The target is a DUF4262 domain-containing protein from Actinomycetes.

Target sequence: MSAHQPTCPCVICQDHGDRDQFDATDRNTIGHVEEHGWSVVQIPEDDLGPGWAFTVGLWHSHRQPELAIFGLEIDTMKACLNTLGGQTADGWPPEPDHERSHIIDGDPVLFKTIEPRWYKAFFGSAIAFYRRPPIPFIQVLWADSHERFPTDSECEPTARDRQPSLWLRPDQHPRGVWTQDL

Starting binder sequence: DDRSPESFAQFLEEFLQEFKEYIEELMEDARKGKKGGKNSRFRQGYFFDDEEWIEEIEENLEDFEEWMKFYMHEFERRRHGDKDKGHDKDQ

Computed backbone of the complex, before any changes:
């Protein structure tokens, strides 16, 4: 209870009255945040579209945005987020609109701000963990075979179509797999 | 870059403003009896309706704004005060 520092609103830092109702997933997320500073939530690909992964805990531990990545193999996405999480813990957090090398087998990534209207669609576990107002997210974009990101109109479909454009509001996003339940 | 502290503060301000606009849209939709889209049916994730979401956000928005002001002040204090930036992370 620091009187001159606002407290993180998450379930670790504040008692919201339901700690005895946490299930195994909640406890696993909390355990990873307490032990490593963040947890990586993994959503596998299915018939509705590509999978994604995101962090929970970078705001709690470091007051930096959570990270999300879409459209790669699940273990690759987890490794990418853990590398970036470690860099964040070391004082080198992602910055929007910047590229960073050597994150995915030497290929660059690009960071873009996630527009908040997407949060309920993709980041429910982070909402459940923080319980309180929105924690900012940054999308980690990966490139096609020519180092073009989905922000480039010449980006190959195999990279472009597997990643949503979450820096756009949903009503400005092309209709498709990412907007079908909005 | 030397715009990092100012760009992060601007990022947080823009995020907060965009989020406030989103809340206004949700409240207007709720007032009209319109339900939002299915936010977690698309993927596995957390389920709750728009009224729960709005209530959680409204309840904590003032705390978030206060936190942002404190965070921006701490960035400015560290950037202008006395800083050995290269030593902050090795503790």
């Amino acid at each position: 209870m620091s009187a001159h520092q606002p407290t993180c609103p998450c379930v670790i830092c504040q008692d919201h009255g339901d700690r005895d109702q946490f299930d195994a997933t909640d406890r696993n997320t909390i355990g990873h945040v307490e032990e490593h500073g963040w947890s990586v939530v993994q959503i596998p690909e299915d018939d509705l579209g590509p999978g994604w992964a995101f962090t929970v805990g970078l705001w709690h531990s470091h007051r930096q945005p959570e990270l999300a990545i879409f459209g790669l193999e699940i273990d690759t996405m987890k490794a990418c987020l853990n590398t970036l999480g470690g860099q964040t813990a070391d004082g080198w957090p992602p910055e929007p609109d910047h590229e960073r090398s050597h994150i995915i087998d030497g290929d660059p990534v690009l960071f873009k701000t996630i527009e908040p209207r997407w949060y309920k669609a993709f980041f429910g576990s982070a909402i459940a963990f923080y319980r309180r107002p929105p924690i900012p997210f940054i999308q980690v974009l990966w490139a096609d075979s020519h180092e073009r990101f989905p922000t480039d109109s010449e980006c190959e479909p195999t990279a472009r179509d597997r990643q949503p454009s979450l820096w756009l509001r949903p009503d400005q996003h092309p209709r498709g797999v990412w907007t079908q339940d909005l | 870059d030397d715009r990092s502290p100012e760009s992060f503060a601007q990022f947080l301000e823009e995020f907060l403003q965009e989020f406030k606009e989103y809340i206004e849209e949700l409240m207007e939709d709720a007032r009209k009896g319109k339900k939002g889209g299915k936010n977690s049916r698309f993927r596995q994730g957390y389920f709750f309706d728009d009224e729960e979401w709005i209530e959680e956000i409204e309840e904590n928005l003032e705390d978030f704004e206060e936190w942002m002001k404190f965070y921006m002040h701490e960035f400015e204090r560290r950037r202008h005060g006395d800083k050995d930036k290269g030593h902050d992370k090795d503790q």

Every structure and outcome here is a computed prediction, not a laboratory measurement.

Round 1 changes the binder's Phe11 to His and Asn39 to Asp. Phe11, in the first helix, packs against the target's Pro65, Pro96, Thr113 and Pro136, while Asn39, in the loop, makes no lasting contact. Does this variant improve predicted binding?

Result: No, it is a large regression, and the starting design remains the template, the best so far. No reliable pose emerges. Histidine may be too polar for this proline-rich patch, though Asp39 could share the blame.

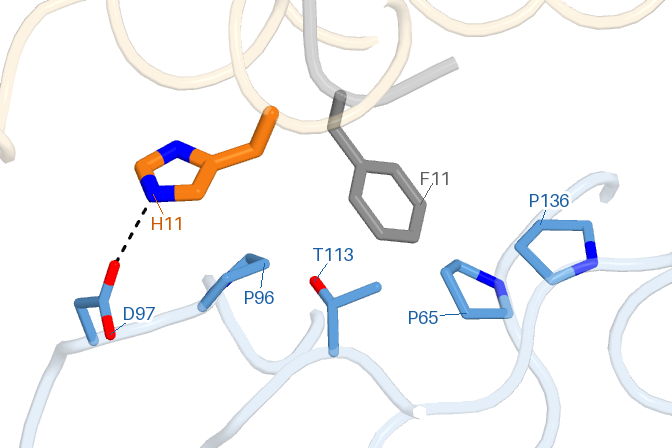
Phe11 to His near target Pro65, Pro96, Thr113 and Pro136, with the old side chain gray, the new one orange and target residues blue. These views use one predicted model apiece and draw its polar contacts as dashes; the text counts only contacts that most of the models share.

Round 2 changes Gln44 to Ile and Tyr71 to Asn. Gln44, in the loop, grazes the target's Ile43, and Tyr71, in the second helix, brushes its Arg63 and Gln64. Do we lose predicted affinity?

Result: Yes, it falls, and the template stays. The variant cannot be placed with confidence, and such light original contacts do not explain why.

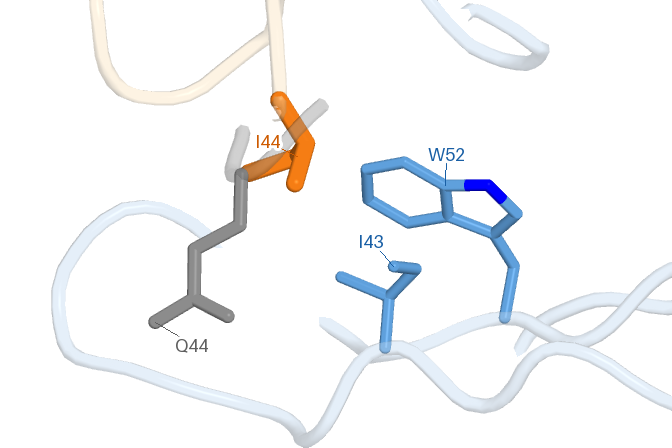
Gln44 to Ile, overlaid on the earlier pose beside target Ile43 and Trp52.

Round 3 changes Glu18 to Tyr and Phe64 to Trp. Glu18 lies against the target's Pro116 and like-charged Glu115, and forms salt bridges with Arg117 and Arg169. Phe64 rests on target Pro133. What is the verdict on modelled binding?

Result: Strongly unfavourable, with no dependable pose, so neither replacement is kept. Lost charge pairing or crowding by the larger rings could be responsible.

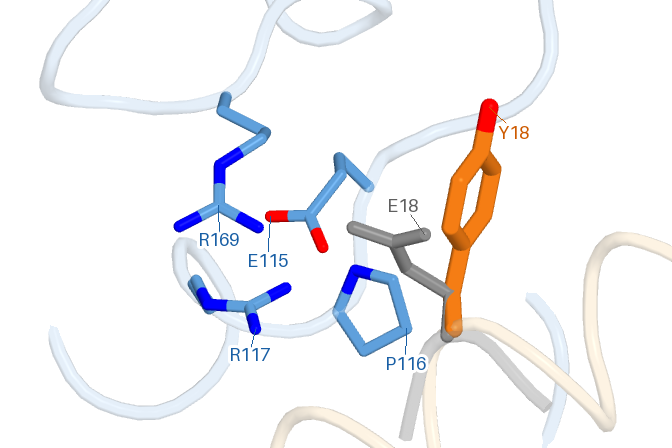
Glu18 to Tyr beside target Glu115, Pro116, Arg117 and Arg169.

Round 4 changes Phe19 to Ile and Glu25 to Arg, both in the first helix. Phe19 contacts the target's Pro116 and Pro134, and Glu25 pairs with its Arg117 and Arg169. Is predicted binding better?

Result: No, it is far worse, and the template stands. The binder finds no convincing position. Arg25 would bring positive charge toward the target's arginines, and Ile19 lacks a flat ring to lay against prolines, so either might hurt.

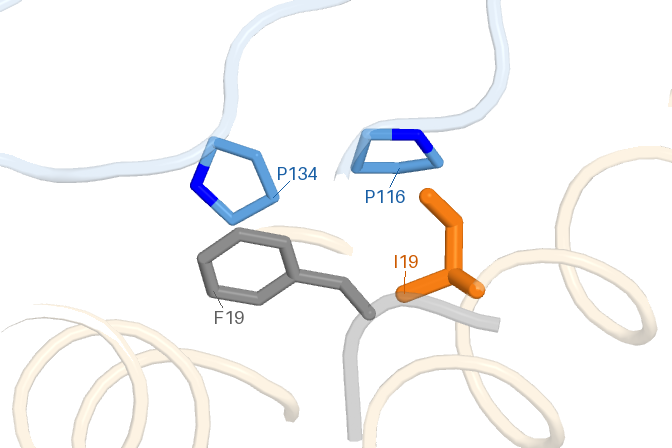
Phe19 to Ile near target Pro116 and Pro134.

Round 5 changes Phe11 to Tyr and Tyr22 to Phe. Phe11 occupies the target's patch around Pro65 and Pro136, and Tyr22 leans on its Arg117. Does this cost predicted affinity?

Result: Yes, it drops, and both are discarded. The pose shifts, with Tyr11 keeping target Pro96 and Thr113 but losing Pro65 and Pro136, while Phe22 adds Pro116. The binder's Asp63 also loses its salt bridge to target Arg132. Together with round 1, this hints that position 11 dislikes polar groups.

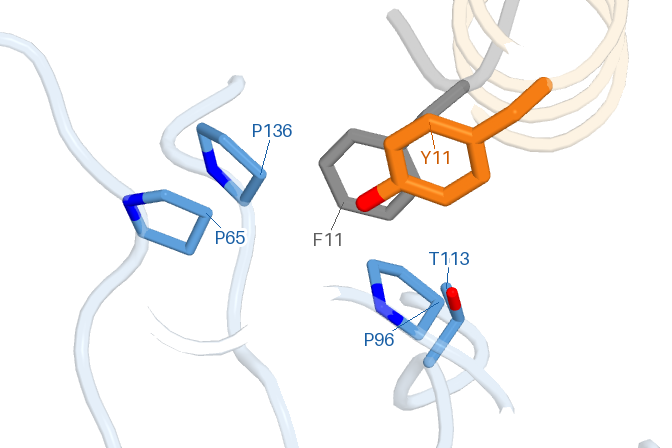
Phe11 to Tyr among target Pro65, Pro96, Thr113 and Pro136.

Round 6 changes Phe19 to Trp and Phe42 to Pro. Phe19 touches the target's Pro116 and Pro134, while Phe42, in the loop, packs against its Phe122 and Trp178. How does modelled binding fare?

Result: Favourably; it goes up, and this variant becomes the template. Trp19 keeps the old contacts and reaches target Tyr119 and Pro133. Pro42 sits against target Ala121, and the binder's Gln44 gains target Trp52. A broader ring or a stiffer loop could account for the gain.

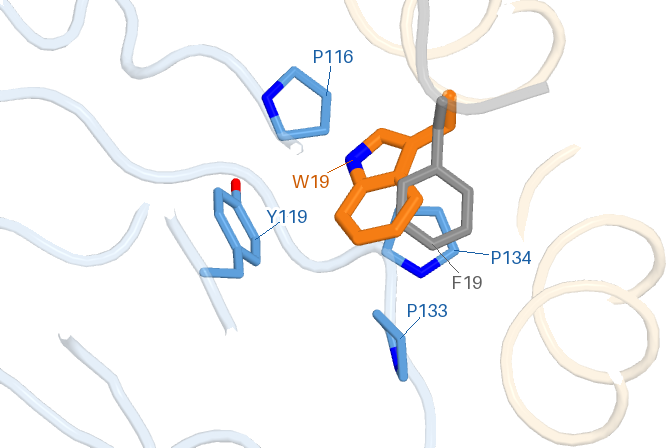
Phe19 to Trp with target Pro116, Tyr119, Pro133 and Pro134.

Round 7 changes Glu21 to Gln and Glu66 to Phe. Glu21 forms a salt bridge with the target's Arg169, and Glu66, in the second helix, lies on its Pro6. Is this a predicted improvement?

Result: No, it is a steep regression without a trustworthy pose, and the template is unchanged. The missing salt bridge and the bulky ring at 66 are both suspects.

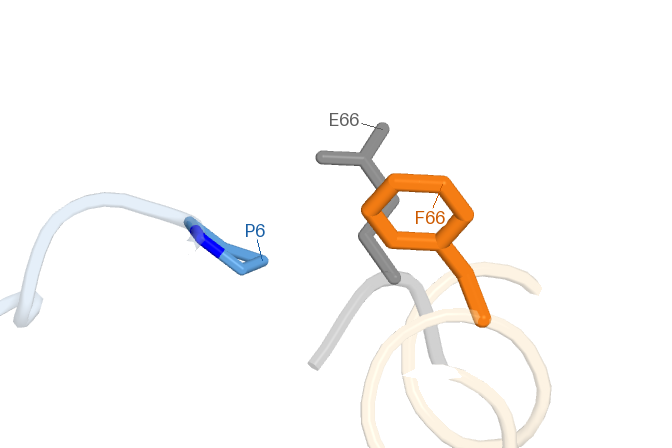
Glu66 to Phe, overlaid on the earlier pose next to target Pro6.

Round 8 changes Phe8 to Gln and Glu25 to Trp. Phe8, early in the first helix, covers the target's Gln64 and Pro65, and Glu25 pairs with its Arg117 and Arg169. Does predicted affinity suffer?

Result: Yes, heavily, so neither is carried forward. No pose is reliable. As in round 4, removing the acid at 25 accompanies a large loss, though giving up the Phe8 ring may matter too.

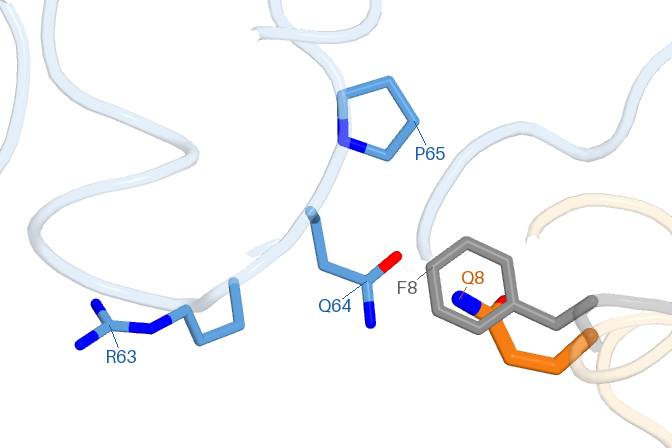
Phe8 to Gln near target Arg63, Gln64 and Pro65.

Round 9 changes the loop's Gln44 to Glu and Phe48 to Met. Gln44 packs against the target's Ile43 and Trp52 and hydrogen-bonds to its Gly124 backbone. Phe48 touches target Ile127. What verdict does the prediction give?

Result: Neutral; binding is essentially flat, and the template stays. Glu44 adds contact with target Phe54 and hydrogen bonding to Ser125. Met48 leaves Ile127, but its backbone bonds to target Lys120. Gains and losses may cancel.

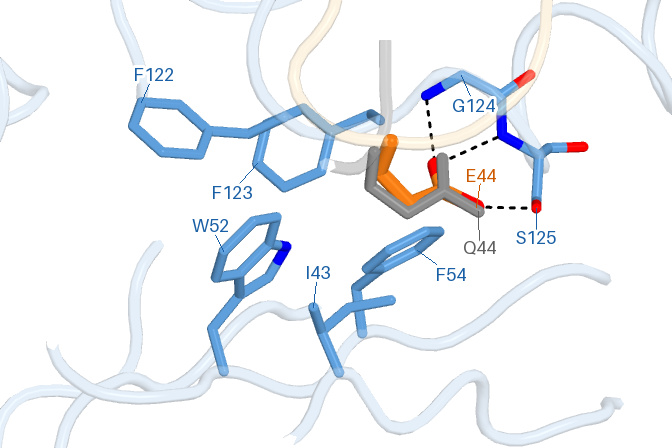
Gln44 to Glu with target Ile43, Trp52, Phe54, Gly124 and Ser125.

Round 10 changes Trp19 back to Phe and Gln44 to Asn. Trp19 spans the target's Pro116, Tyr119, Pro133 and Pro134, while Gln44 meets its Ile43, Trp52 and Gly124. Does modelled binding improve?

Result: No, it is neither better nor worse, and the template holds. Phe19 loses only Pro133, and Asn44 moves to target Phe122 and the backbone of Lys120 and Ala121. Either ring seems workable at 19, so Trp19 cannot safely be credited with the round 6 gain.

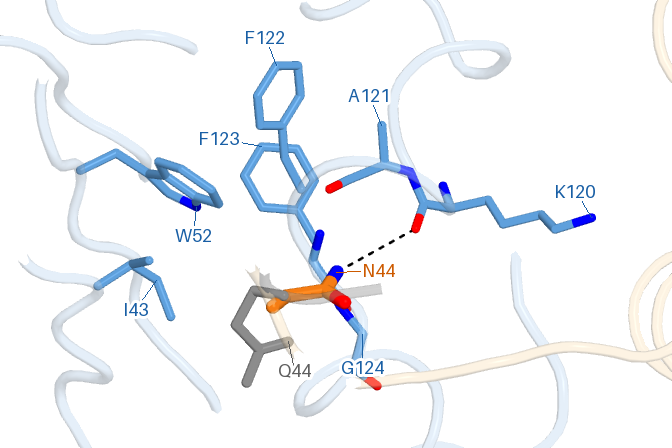
Gln44 to Asn with target Ile43, Trp52, Lys120, Ala121 and Phe122.

Round 11 changes Asn60 to Gly and Phe70 to Trp, both in the second helix. Asn60 packs and hydrogen-bonds along the target's Arg132, Pro133 and Pro134. Phe70 lies on target His4, Gln5 and Pro6. Do we give up predicted affinity?

Result: No, we gain a great deal, and this is the new template. Trp70 keeps that packing and hydrogen-bonds to the backbone of target Ala3 and His4, plausibly through the ring NH that phenylalanine lacks. Gly60 only skims the target and might relieve crowding. Their contributions cannot be separated.

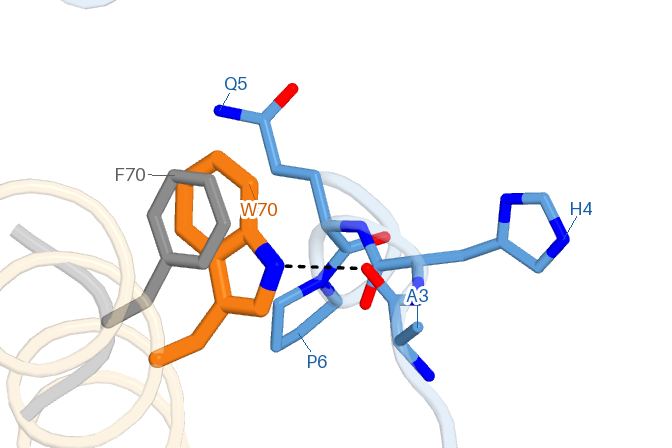
Phe70 to Trp along target Ala3, His4, Gln5 and Pro6.

Round 12 changes Gln44 to Phe and Arg77 to Glu. Gln44 now touches the target's Ile43, Trp52 and Phe54 and hydrogen-bonds to its Gly124 and Ser125. Arg77, in the second helix, has no stable partner. What is the verdict on computed binding?

Result: Neutral, so neither is adopted. Phe44 retains only target Ile43, and Glu77 stays unengaged. The hydrogen bonds at 44 appear dispensable in this template.

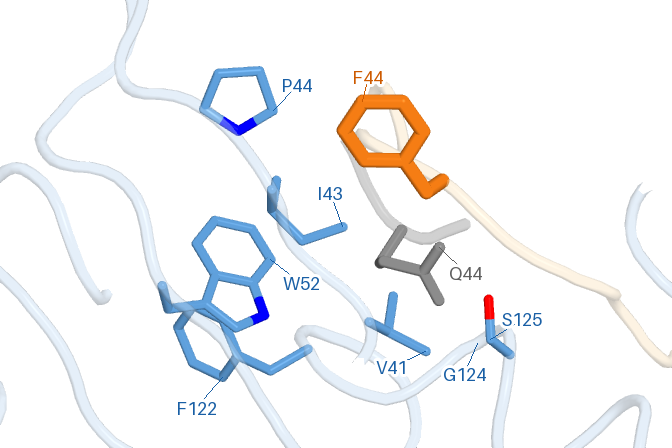
Gln44 to Phe near target Ile43, Trp52, Gly124 and Ser125.

Round 13 changes the loop's Ser40 to Arg and Arg43 to Asn. Ser40 grazes the target's Asp181. Arg43 forms a salt bridge with target Asp46, packs against Ile43 and Trp52, and hydrogen-bonds to nearby backbone. Is the variant predicted to bind better?

Result: No, about equally, and the template remains. Neither new residue holds a contact, although the binder's Arg41 picks up target Trp52. The loop may compensate, or its many contacts may contribute little.

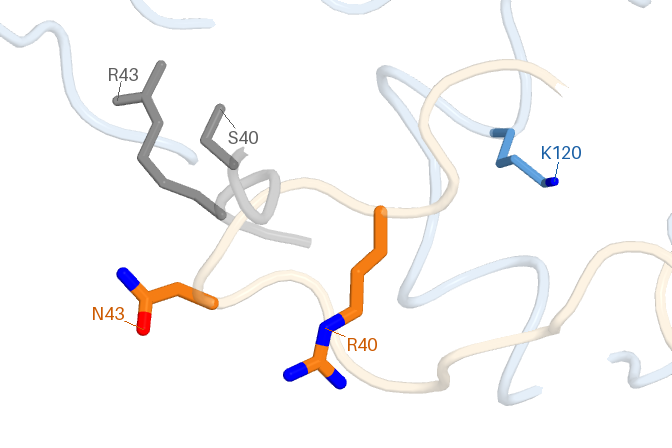
Arg43 to Asn and Ser40 to Arg with target Lys120, the old binder overlaid on the new pose.

Round 14 changes Glu21 to Gln and Glu66 to Val. Glu21 pairs with the target's Arg169, and Glu66 rests on its Pro6. Is predicted affinity lost?

Result: No, it is kept, and so is the template. Gln21 gives up the salt bridge and just brushes target Arg117, while Val66 still meets Pro6. This points to Phe66 as the trouble in round 7, although the template has changed since then.

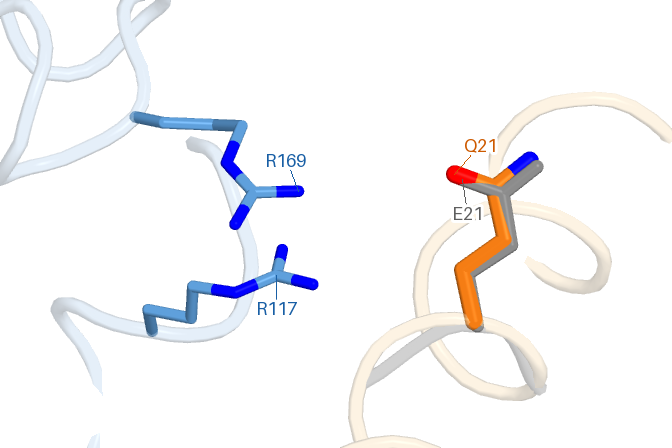
Glu21 to Gln near target Arg117 and Arg169.

Round 15 changes Glu56 to Met and Ile57 to Thr in the second helix. Glu56 forms a salt bridge with the target's Arg131, and Ile57 packs against its Pro133. How should we judge modelled binding?

Result: Favourably; it rises, and both replacements are kept. Met56 lies against target Arg131 and Pro133, while Thr57 makes only glancing contact with Pro133 and Pro134. Elsewhere, the binder's Phe11 gains target Ile138. Nonpolar packing may be worth more here than the salt bridge, though neither replacement is tested alone.

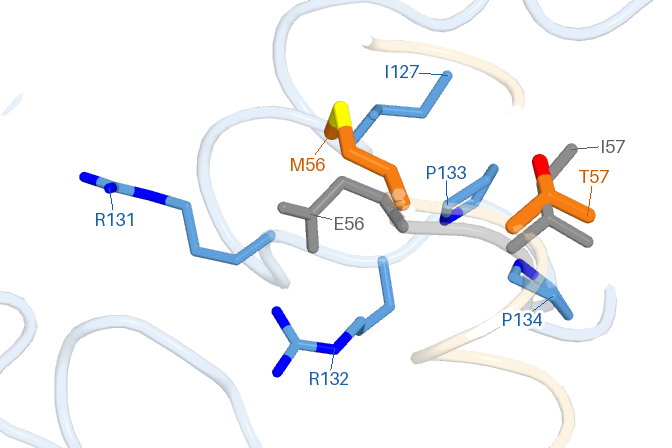
Glu56 to Met and Ile57 to Thr beside target Ile127, Arg131, Arg132, Pro133 and Pro134.

The round 15 design is the best overall, with a confidently modelled interface and far better predicted binding than the start. It carries Trp19, Pro42, Met56, Thr57, Gly60 and Trp70.

Final binder sequence: DDRSPESFAQFLEEFLQEWKEYIEELMEDARKGKKGGKNSRPRQGYFFDDEEWIEMTEEGLEDFEEWMKWYMHEFERRRHGDKDKGHDKDQ

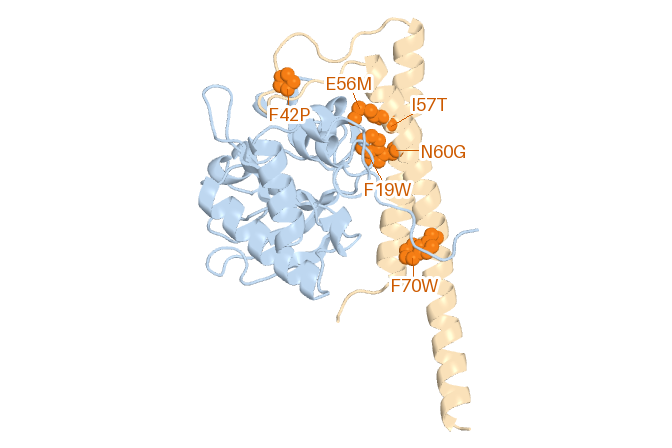
The final complex, with the target pale blue, the binder pale orange and side chains that differ from the start as orange spheres.

The predictions favor a binder that covers this target's prolines with nonpolar, mostly aromatic side chains, though paired replacements leave individual credit uncertain. In the first helix, that means Phe8 on target Pro65, Phe11 among Pro65, Pro96 and Pro136, and Trp or Phe at 19 against Pro116 and Pro134. In the second, it means Met56 on target Pro133, Gly at 60, and Trp70 along the target's N-terminal segment, where it can also hydrogen-bond.

They also favor keeping Glu25 opposite target Arg117 and Arg169, and probably Glu18, whereas the charge at 21 looks optional. The binder's loop is more forgiving, accepting Asn at 43 and Glu, Asn or Phe at 44. The replacements to avoid are those seen in variants with weaker predicted binding, chiefly polar groups at 8 or 11, Ile at 19 or 44, loss of the acid at 25, and bulkier side chains at 64 or 66.